# Editing a nanobody against an AcrR family regulator

The target is an AcrR family transcriptional regulator from Leucobacter aridicollis.

Target sequence: MIIAGTIEFGLHGYAGAQTSAIAVRAGVSQPNVYANFASKRELFLACIGELPLVVEELAPGGQLEEQHALLLFQAVAAVREPALSPELGELLRELRSSLGAARFSDALSGAAAILLR

Starting nanobody: QVQLVESGGGLVQAGGSLRLSCAASRRAVLFFNMAWFRQAPGKEREFVAKINRNGTDKTYGDSVKGRFTISRDKGKNTVYLQMDSLKPEDTAVYYCAATTFGRNTPREENYKYWGQGTQVTVSS

Co-folded model of the target and the binder:
Amino acid sequence: MIIAGTIEFGLHGYAGAQTSAIAVRAGVSQPNVYANFASKRELFLACIGELPLVVEELAPGGQLEEQHALLLFQAVAAVREPALSPELGELLRELRSSLGAARFSDALSGAAAILLR
Amino acid sequence: QVQLVESGGGLVQAGGSLRLSCAASRRAVLFFNMAWFRQAPGKEREFVAKINRNGTDKTYGDSVKGRFTISRDKGKNTVYLQMDSLKPEDTAVYYCAATTFGRNTPREENYKYWGQGTQVTVSS
């Protein structure tokens, strides 16, 4: 479910992703998604909440995988959404500190390149 | 892997105090919501307290409100439970729990990572 959400949010953004599509990708029913997550907001923040573990396991100088870079890009793009503020902004600022400015910038640039193809 | 290790349990007389600690193996836990649960023999696991990532939102179970205090130390990846005015009814195994999800609820099914527990025994 988290992996499916990471992919769908990364590809379509917070606003564009649908919980029904996440359910299909995860191989579960949509009611099962809602049994675990009360809202799209909760699922989106949960997917982003896995990023600190991903970052901590990177080798020195290592880069985020494509799906995580895309999720990060879409999270930054959604930072002003009223439903997500201010919690998303807090998460993202802490993640930038953990990843470091260079790798954070590289991830956003890589995601933009993927999305423009 | 995230590992949670509780400490500070033991035997204490009613009216006494204990401080439980929960140490996390990963700094990534600083991004997680954390909670304490407990389970007495023959009973279902019970919510005790929860704290959000930045420590600004704390919630307590009704049976411990006013007596227990949850806190966290971001510098040491550690969550604490200060237990004052202990009663025999507080006797249980206490579990530290963490979620990587953006959830802030007292429901145990929303917590992904669990410690092995520490025994607290309050004698009358």

Every structure and every effect on binding described here comes from calculation rather than experiment.

## The loops and the target's helices

We begin with F32G in CDR1 and G102V in CDR3, numbering sequentially along each chain. Predicted binding is reduced. Originally, the binder's Phe32 grazes target Gly49, and its Gly102 brushes target Glu42 and Leu45. The variant has no reliable placement, so we cannot trace its contacts. Adding one glycine and removing another may alter the loops' shapes. The starting design remains our incumbent, the best so far.

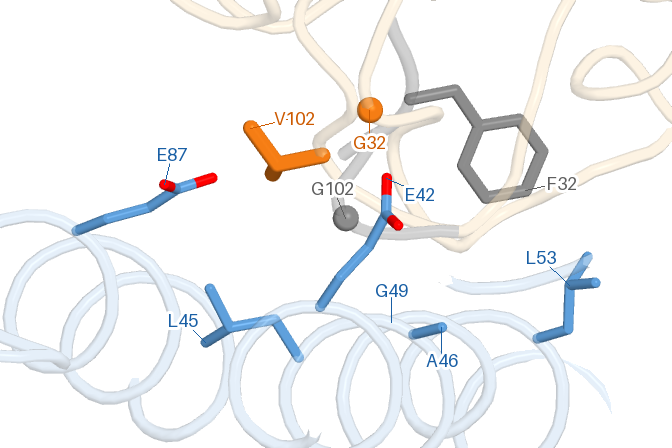
G102V and F32G laid onto the earlier pose, with old side chains gray, new ones orange, and target residues, including Glu42, Leu45 and Gly49, blue. Dashes in these pictures mark polar contacts in a single prediction; the text follows the consensus of the predictions, so the two can differ.

Round two makes R53W in CDR2, and the modelled interaction gets much stronger. The binder's arginine forms a salt bridge with target Glu90. Tryptophan instead lies against target Glu87, Glu90 and Leu91 and hydrogen-bonds to Glu87. Glutamates have greasy stems beneath their charged tips, and a broad ring probably exploits them. This design becomes the incumbent.

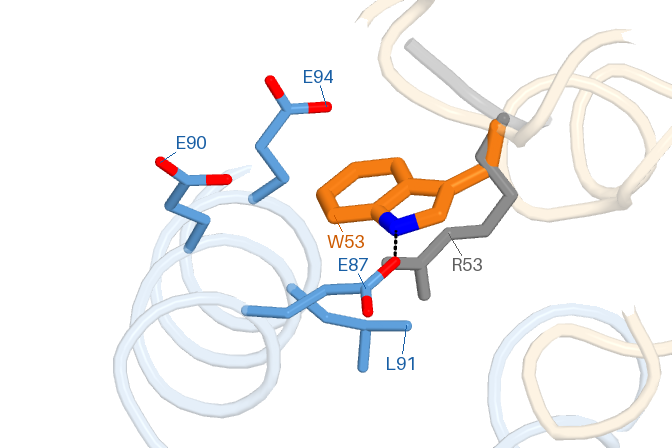
R53W beside target Glu87, Glu90, Leu91 and Glu94.

Round three combines R26Y, R27Q and F31R in CDR1, giving a far poorer predicted binder. The incumbent's Arg26 pairs with target Glu56, which also hydrogen-bonds to the backbone of binder Arg27. Its Phe31 rests on target Pro52, Leu91, Glu94 and Leu95. The variant's position is uncertain. Losing a salt bridge and putting charge on a largely hydrophobic patch are both plausible costs.

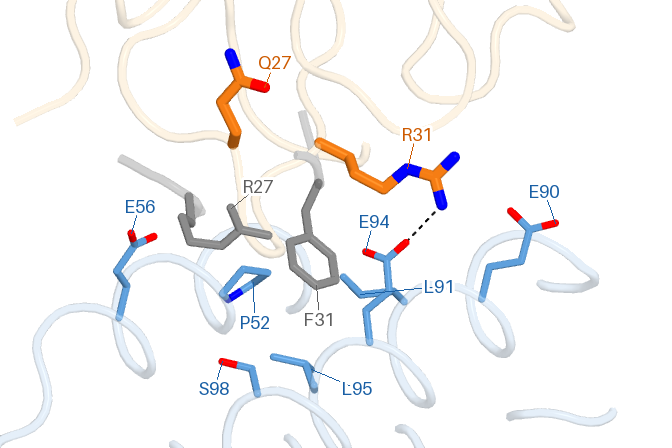
F31R and R27Q with target Pro52, Glu56, Leu91, Glu94 and Leu95.

Next come F31I, F32W and R103G, which together are strongly disfavored by the calculation. Besides changing Phe31, they enlarge the binder ring touching target Leu53 and remove CDR3's Arg103, which pairs with target Glu42, leans on Phe37 and hydrogen-bonds to the Asn36 backbone. No trustworthy complex emerges, and we cannot divide the blame.

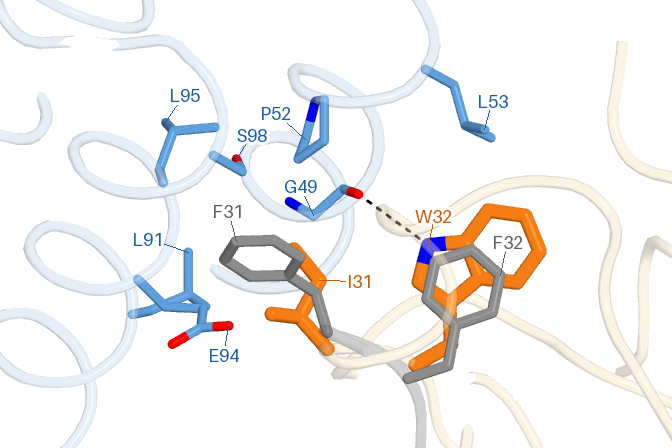
F31I and F32W near target Gly49, Pro52, Leu53 and Leu91.

In round five, F31L and G102Y have a negative predicted effect. The binder's Leu31 keeps target Pro52, Leu91 and Glu94 but misses Leu95, while its Tyr102 settles against target Leu45 and Ala46. Elsewhere, binder Trp53 lets go of target Glu87, and binder Arg103 loses its hydrogen bond to target Asn36. The new packing may come at the expense of neighboring contacts.

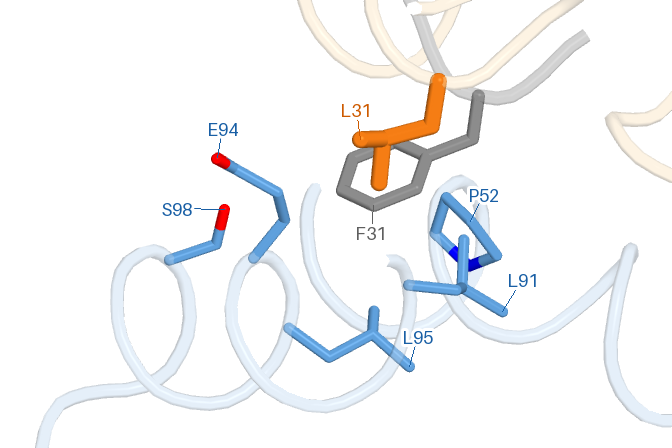
F31L facing target Pro52, Leu91, Glu94 and Leu95.

## Around target Gly49 and Leu91

Round six tries F101W alone in CDR3, and the modelled interaction gets weaker. The binder's phenylalanine touches target Leu45, Glu87 and Leu91. Tryptophan keeps those, adds Ile48, Gly49 and Leu88, and hydrogen-bonds to Glu87. These richer contacts do not explain the result, and the incumbent keeps Phe101.

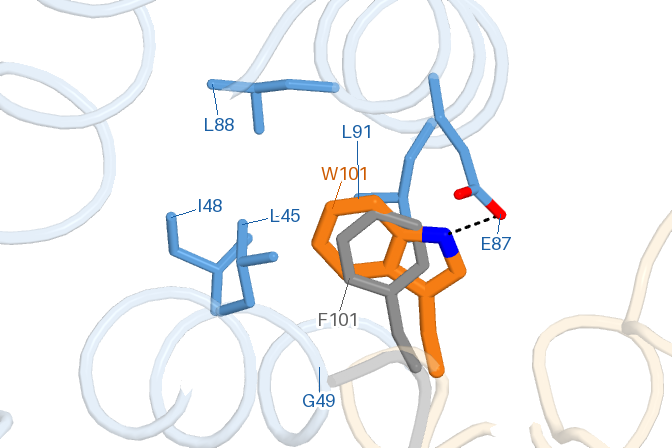
F101W among target Leu45, Ile48, Gly49, Glu87, Leu88 and Leu91.

Round seven brings L30R, T100P and N110Y, and predicted binding is improved. The binder's Leu30 and Asn110 have no steady partners. After the edits, Arg30 forms a salt bridge with target Glu94 and a hydrogen bond with Ser98, and Tyr110 meets target Asn36. Binder Pro100 extends threonine's contact with target Gly49 to Glu50, and may stiffen CDR3. Binder Arg26 also gains a salt bridge to target Glu57. No single edit can claim the credit, and all three go forward.

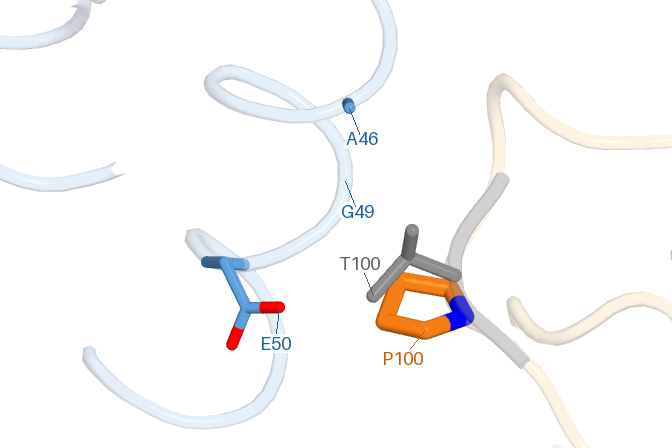
T100P next to target Ala46, Gly49 and Glu50.

Now consider W53Y. The predicted effect is strongly negative. The binder's tryptophan spreads across target Glu87, Glu90, Leu91 and Glu94 and hydrogen-bonds to Glu87. Tyrosine offers only a hydrogen bond to Glu90, and binder Asn54 loses its own bond to that residue. Being aromatic is apparently not enough here; the size and shape of the indole seem to matter.

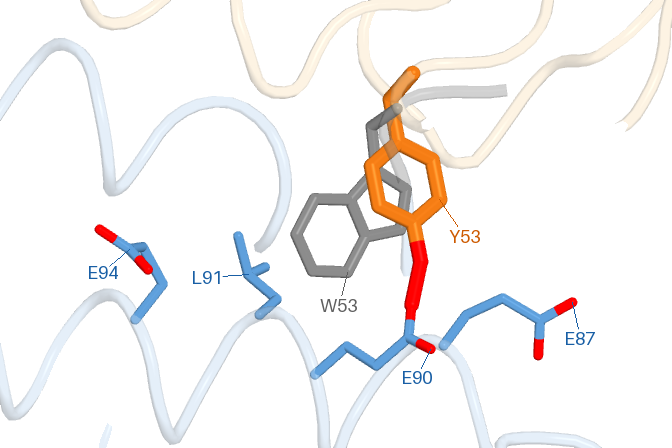
W53Y with target Glu87, Glu90, Leu91 and Glu94.

Round nine pairs F31L with F101Q, and predicted binding is greatly reduced. At binder position 31, leucine retains target Pro52 and Glu94 but loses Leu91. At 101, glutamine retains target Leu91 but gives up Leu45, Gly49 and Glu87. Removing both rings probably leaves this hydrophobic stretch poorly covered.

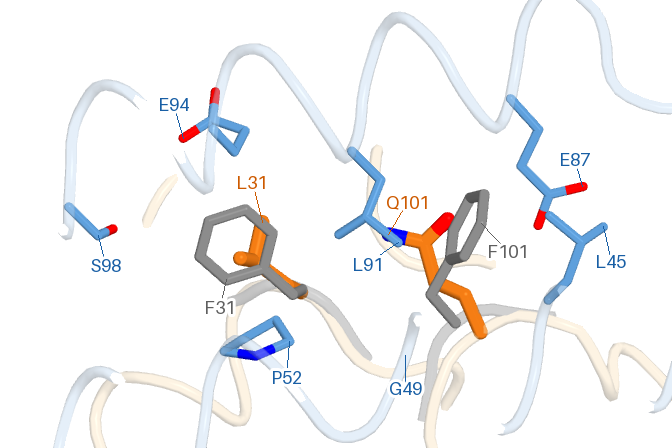
F101Q and F31L near target Leu45, Pro52, Glu87, Leu91 and Glu94.

With R26F, F31N and F101Y, round ten yields a much poorer predicted binder. The incumbent's Arg26 pairs with target Glu56 and Glu57, and its Phe31 and Phe101 both touch target Leu91. The variant cannot be placed with confidence, so we can only infer the costs: phenylalanine cannot form salt bridges, and asparagine offers little hydrophobic surface.

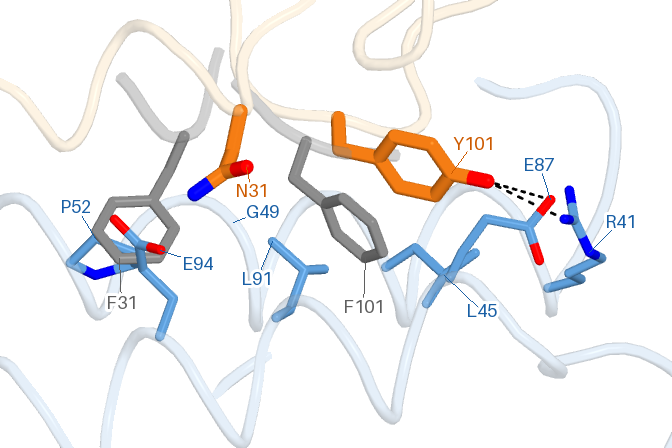
F101Y and F31N with target Leu45, Pro52, Glu87 and Leu91.

Round eleven makes F101W and P106T, a pair favored by the calculation. Compared with phenylalanine, the binder's Trp101 additionally reaches target Ile48, Ser85 and Leu88 and hydrogen-bonds to Glu87. Binder Asn52 also gains a hydrogen bond to that glutamate, though binder Tyr110 leaves target Asn36. Binder position 106 has no lasting contact before or after.

Recall that F101W alone is disfavored in round six. Perhaps P106T, or the edits adopted in round seven, help the loop accommodate the larger ring; we cannot tell which. Both edits join the incumbent.

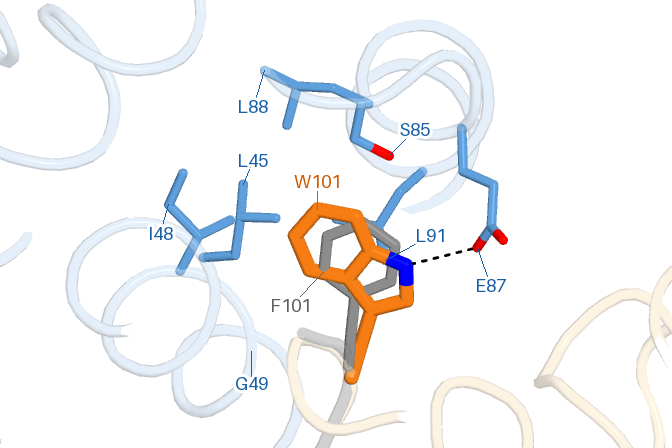
F101W amid target Leu45, Ile48, Ser85, Glu87, Leu88 and Leu91.

## Around target Glu50, Glu56 and Glu87

Round twelve introduces R26Y, P100Q and K112N, and the modelled interaction gets much weaker. The binder's Tyr26 hydrogen-bonds to target Glu57, and its Gln100 trades proline's packing for contact with target Leu53 and a hydrogen bond to Glu50. But the salt bridges from binder Arg26 to target Glu56 and from binder Lys112 to target Glu50 disappear, along with CDR1's backbone bonds to Glu56. The new contacts, including a salt bridge from binder Arg30 to Glu56, apparently cannot compensate.

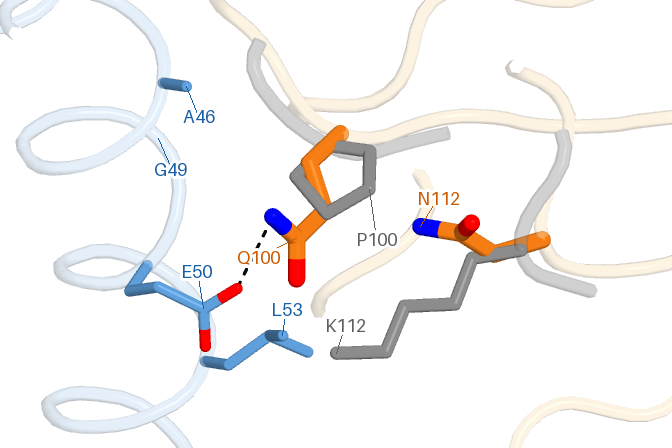
P100Q and K112N beside target Ala46, Gly49, Glu50 and Leu53.

Then we have R26K, W53K and W101Y, and predicted binding is sharply reduced. The binder's Lys26 touches target Leu53 and Glu56 without arginine's salt bridge. Its Lys53 only skims target Glu90, and its Tyr101 keeps just target Leu45. Lost tryptophan packing is a likely cause, and offering lysine to an acidic surface does not rescue this combination.

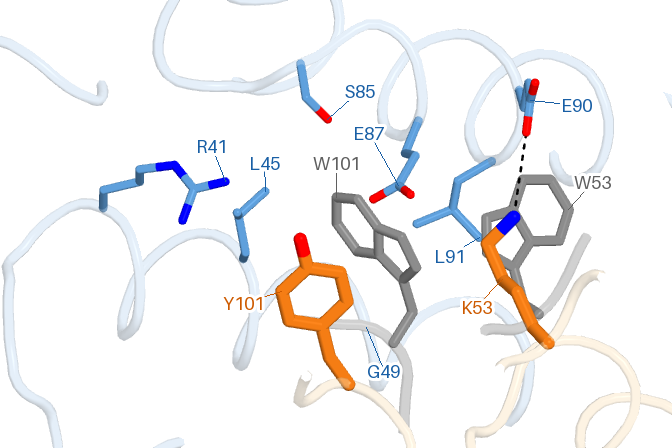
W101Y and W53K with target Leu45, Glu87, Glu90 and Leu91.

Round fourteen makes R27A, A28S and F32W, with a large negative predicted effect. In the incumbent, the backbones of Arg27 and Ala28 hydrogen-bond to target Glu56. Ala28 also nestles against target Pro52 and Leu53, and binder Phe32 touches that same leucine. The variant finds no dependable position. Added polarity at 28 or bulk at 32 might disturb this close fit.

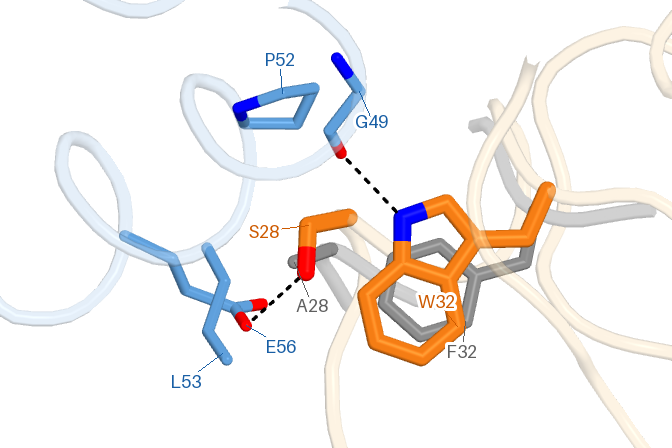
A28S and F32W near target Gly49, Pro52, Leu53 and Glu56.

R27K and N52Q, in round fifteen, give a poorer predicted binder. The binder's Lys27 preserves the backbone bond to target Glu56, and its Gln52 still hydrogen-bonds to target Glu87. However, neighboring binder Trp53 loses its bond to Glu87. The longer amide may upset the local geometry, although neither edit is tested alone.

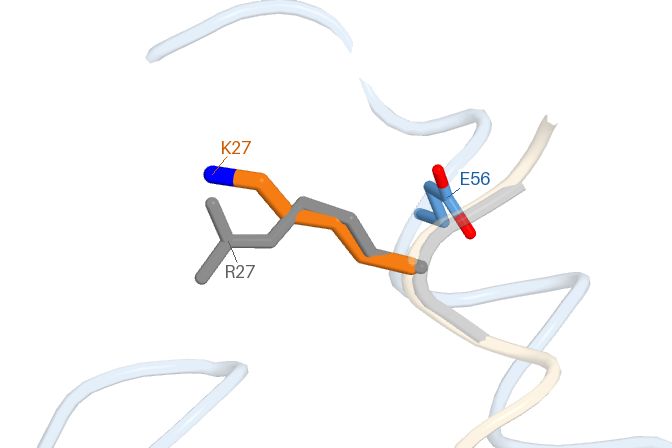
R27K beside target Glu56.

Round sixteen makes N52D, which is heavily disfavored by the calculation. The binder's asparagine donates a hydrogen bond to target Glu87. Aspartate has nearly the same shape but brings a negative charge close to that glutamate, so repulsion is the natural inference. CDR1 suffers too, losing its salt bridge to target Glu56, its hydrogen bond to Ser98 and its contact with Leu95.

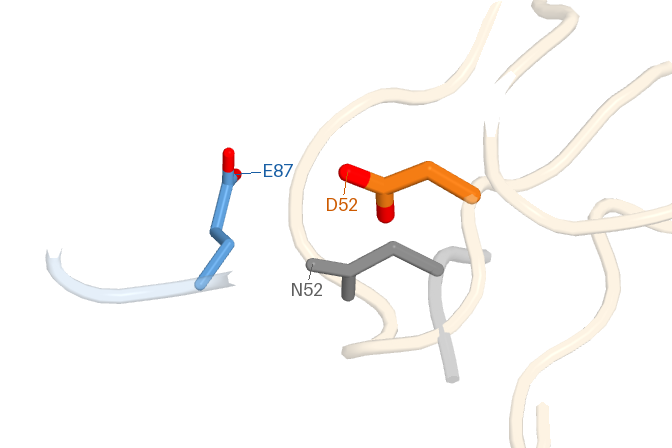
N52D next to target Glu87.

Round seventeen tries P100L, and the modelled interaction gets far weaker. The binder's proline sits against target Gly49 and Glu50, whereas leucine touches only Glu50. Binder Trp101 also loses target Ser85, and binder Phe31 loses target Leu95. Proline's compact, constrained ring may help position its neighbors.

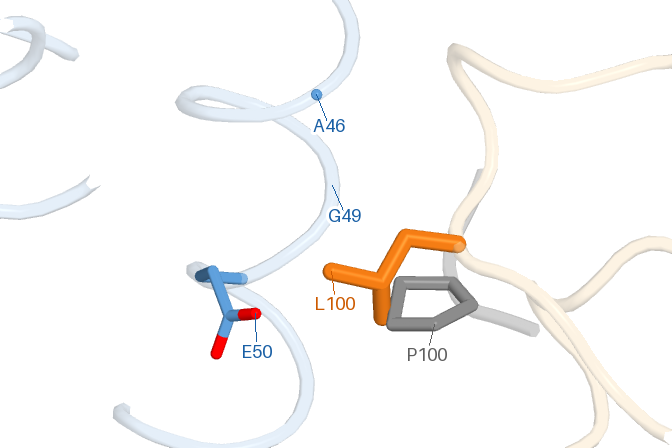
P100L with target Ala46, Gly49 and Glu50.

## The whole interface

The best design overall is the incumbent from round eleven, carrying L30R, R53W, T100P, F101W, P106T and N110Y. It is a far better predicted binder than the start, and its interface is modelled with confidence.

Final nanobody: QVQLVESGGGLVQAGGSLRLSCAASRRAVRFFNMAWFRQAPGKEREFVAKINWNGTDKTYGDSVKGRFTISRDKGKNTVYLQMDSLKPEDTAVYYCAATPWGRNTTREEYYKYWGQGTQVTVSS

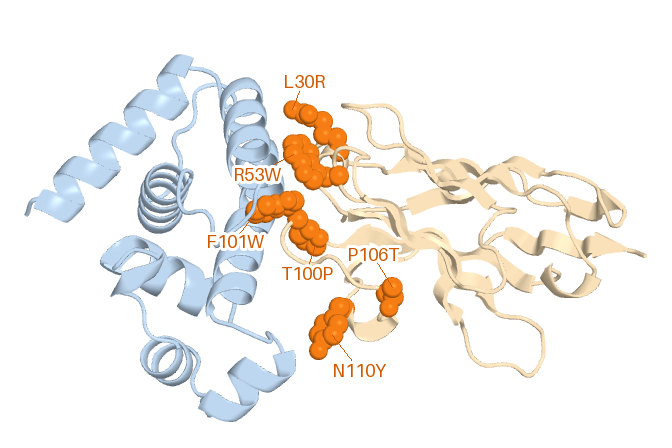
The final complex, with the target pale blue, the binder pale orange, and side chains that differ from the start as orange spheres.

So what does this target want from a binder? The predictions favor large aromatic side chains around target Leu91, at binder positions 31, 53 and 101. Trp53 has the clearest support, from single edits. Every replacement of Phe31 is disfavored, though always alongside other edits. Trp101 depends on context, being favored only in a design that also carries Pro100, Thr106 and other changes.

Around that core, the predictions favor partners for the target's glutamates. Binder Arg26, Arg30 and Lys112 supply positive charge to target Glu56, Glu94 and Glu50, respectively, while binder Asn52 and Asn54 hydrogen-bond to target Glu87 and Glu90. Compact residues appear to suit the close approaches, with binder Ala28 by target Pro52 and Glu56, and binder Pro100 by target Gly49.

The calculations argue against negative charge at binder position 52, tyrosine at 53 and leucine at 100. Less directly, they argue against combinations that shrink the aromatic core, replace Phe32 or Gly102, or strip away salt bridges. They favor broad rings on the hydrophobic patch, surrounded by hydrogen-bond donors and positive charges that reach the glutamates.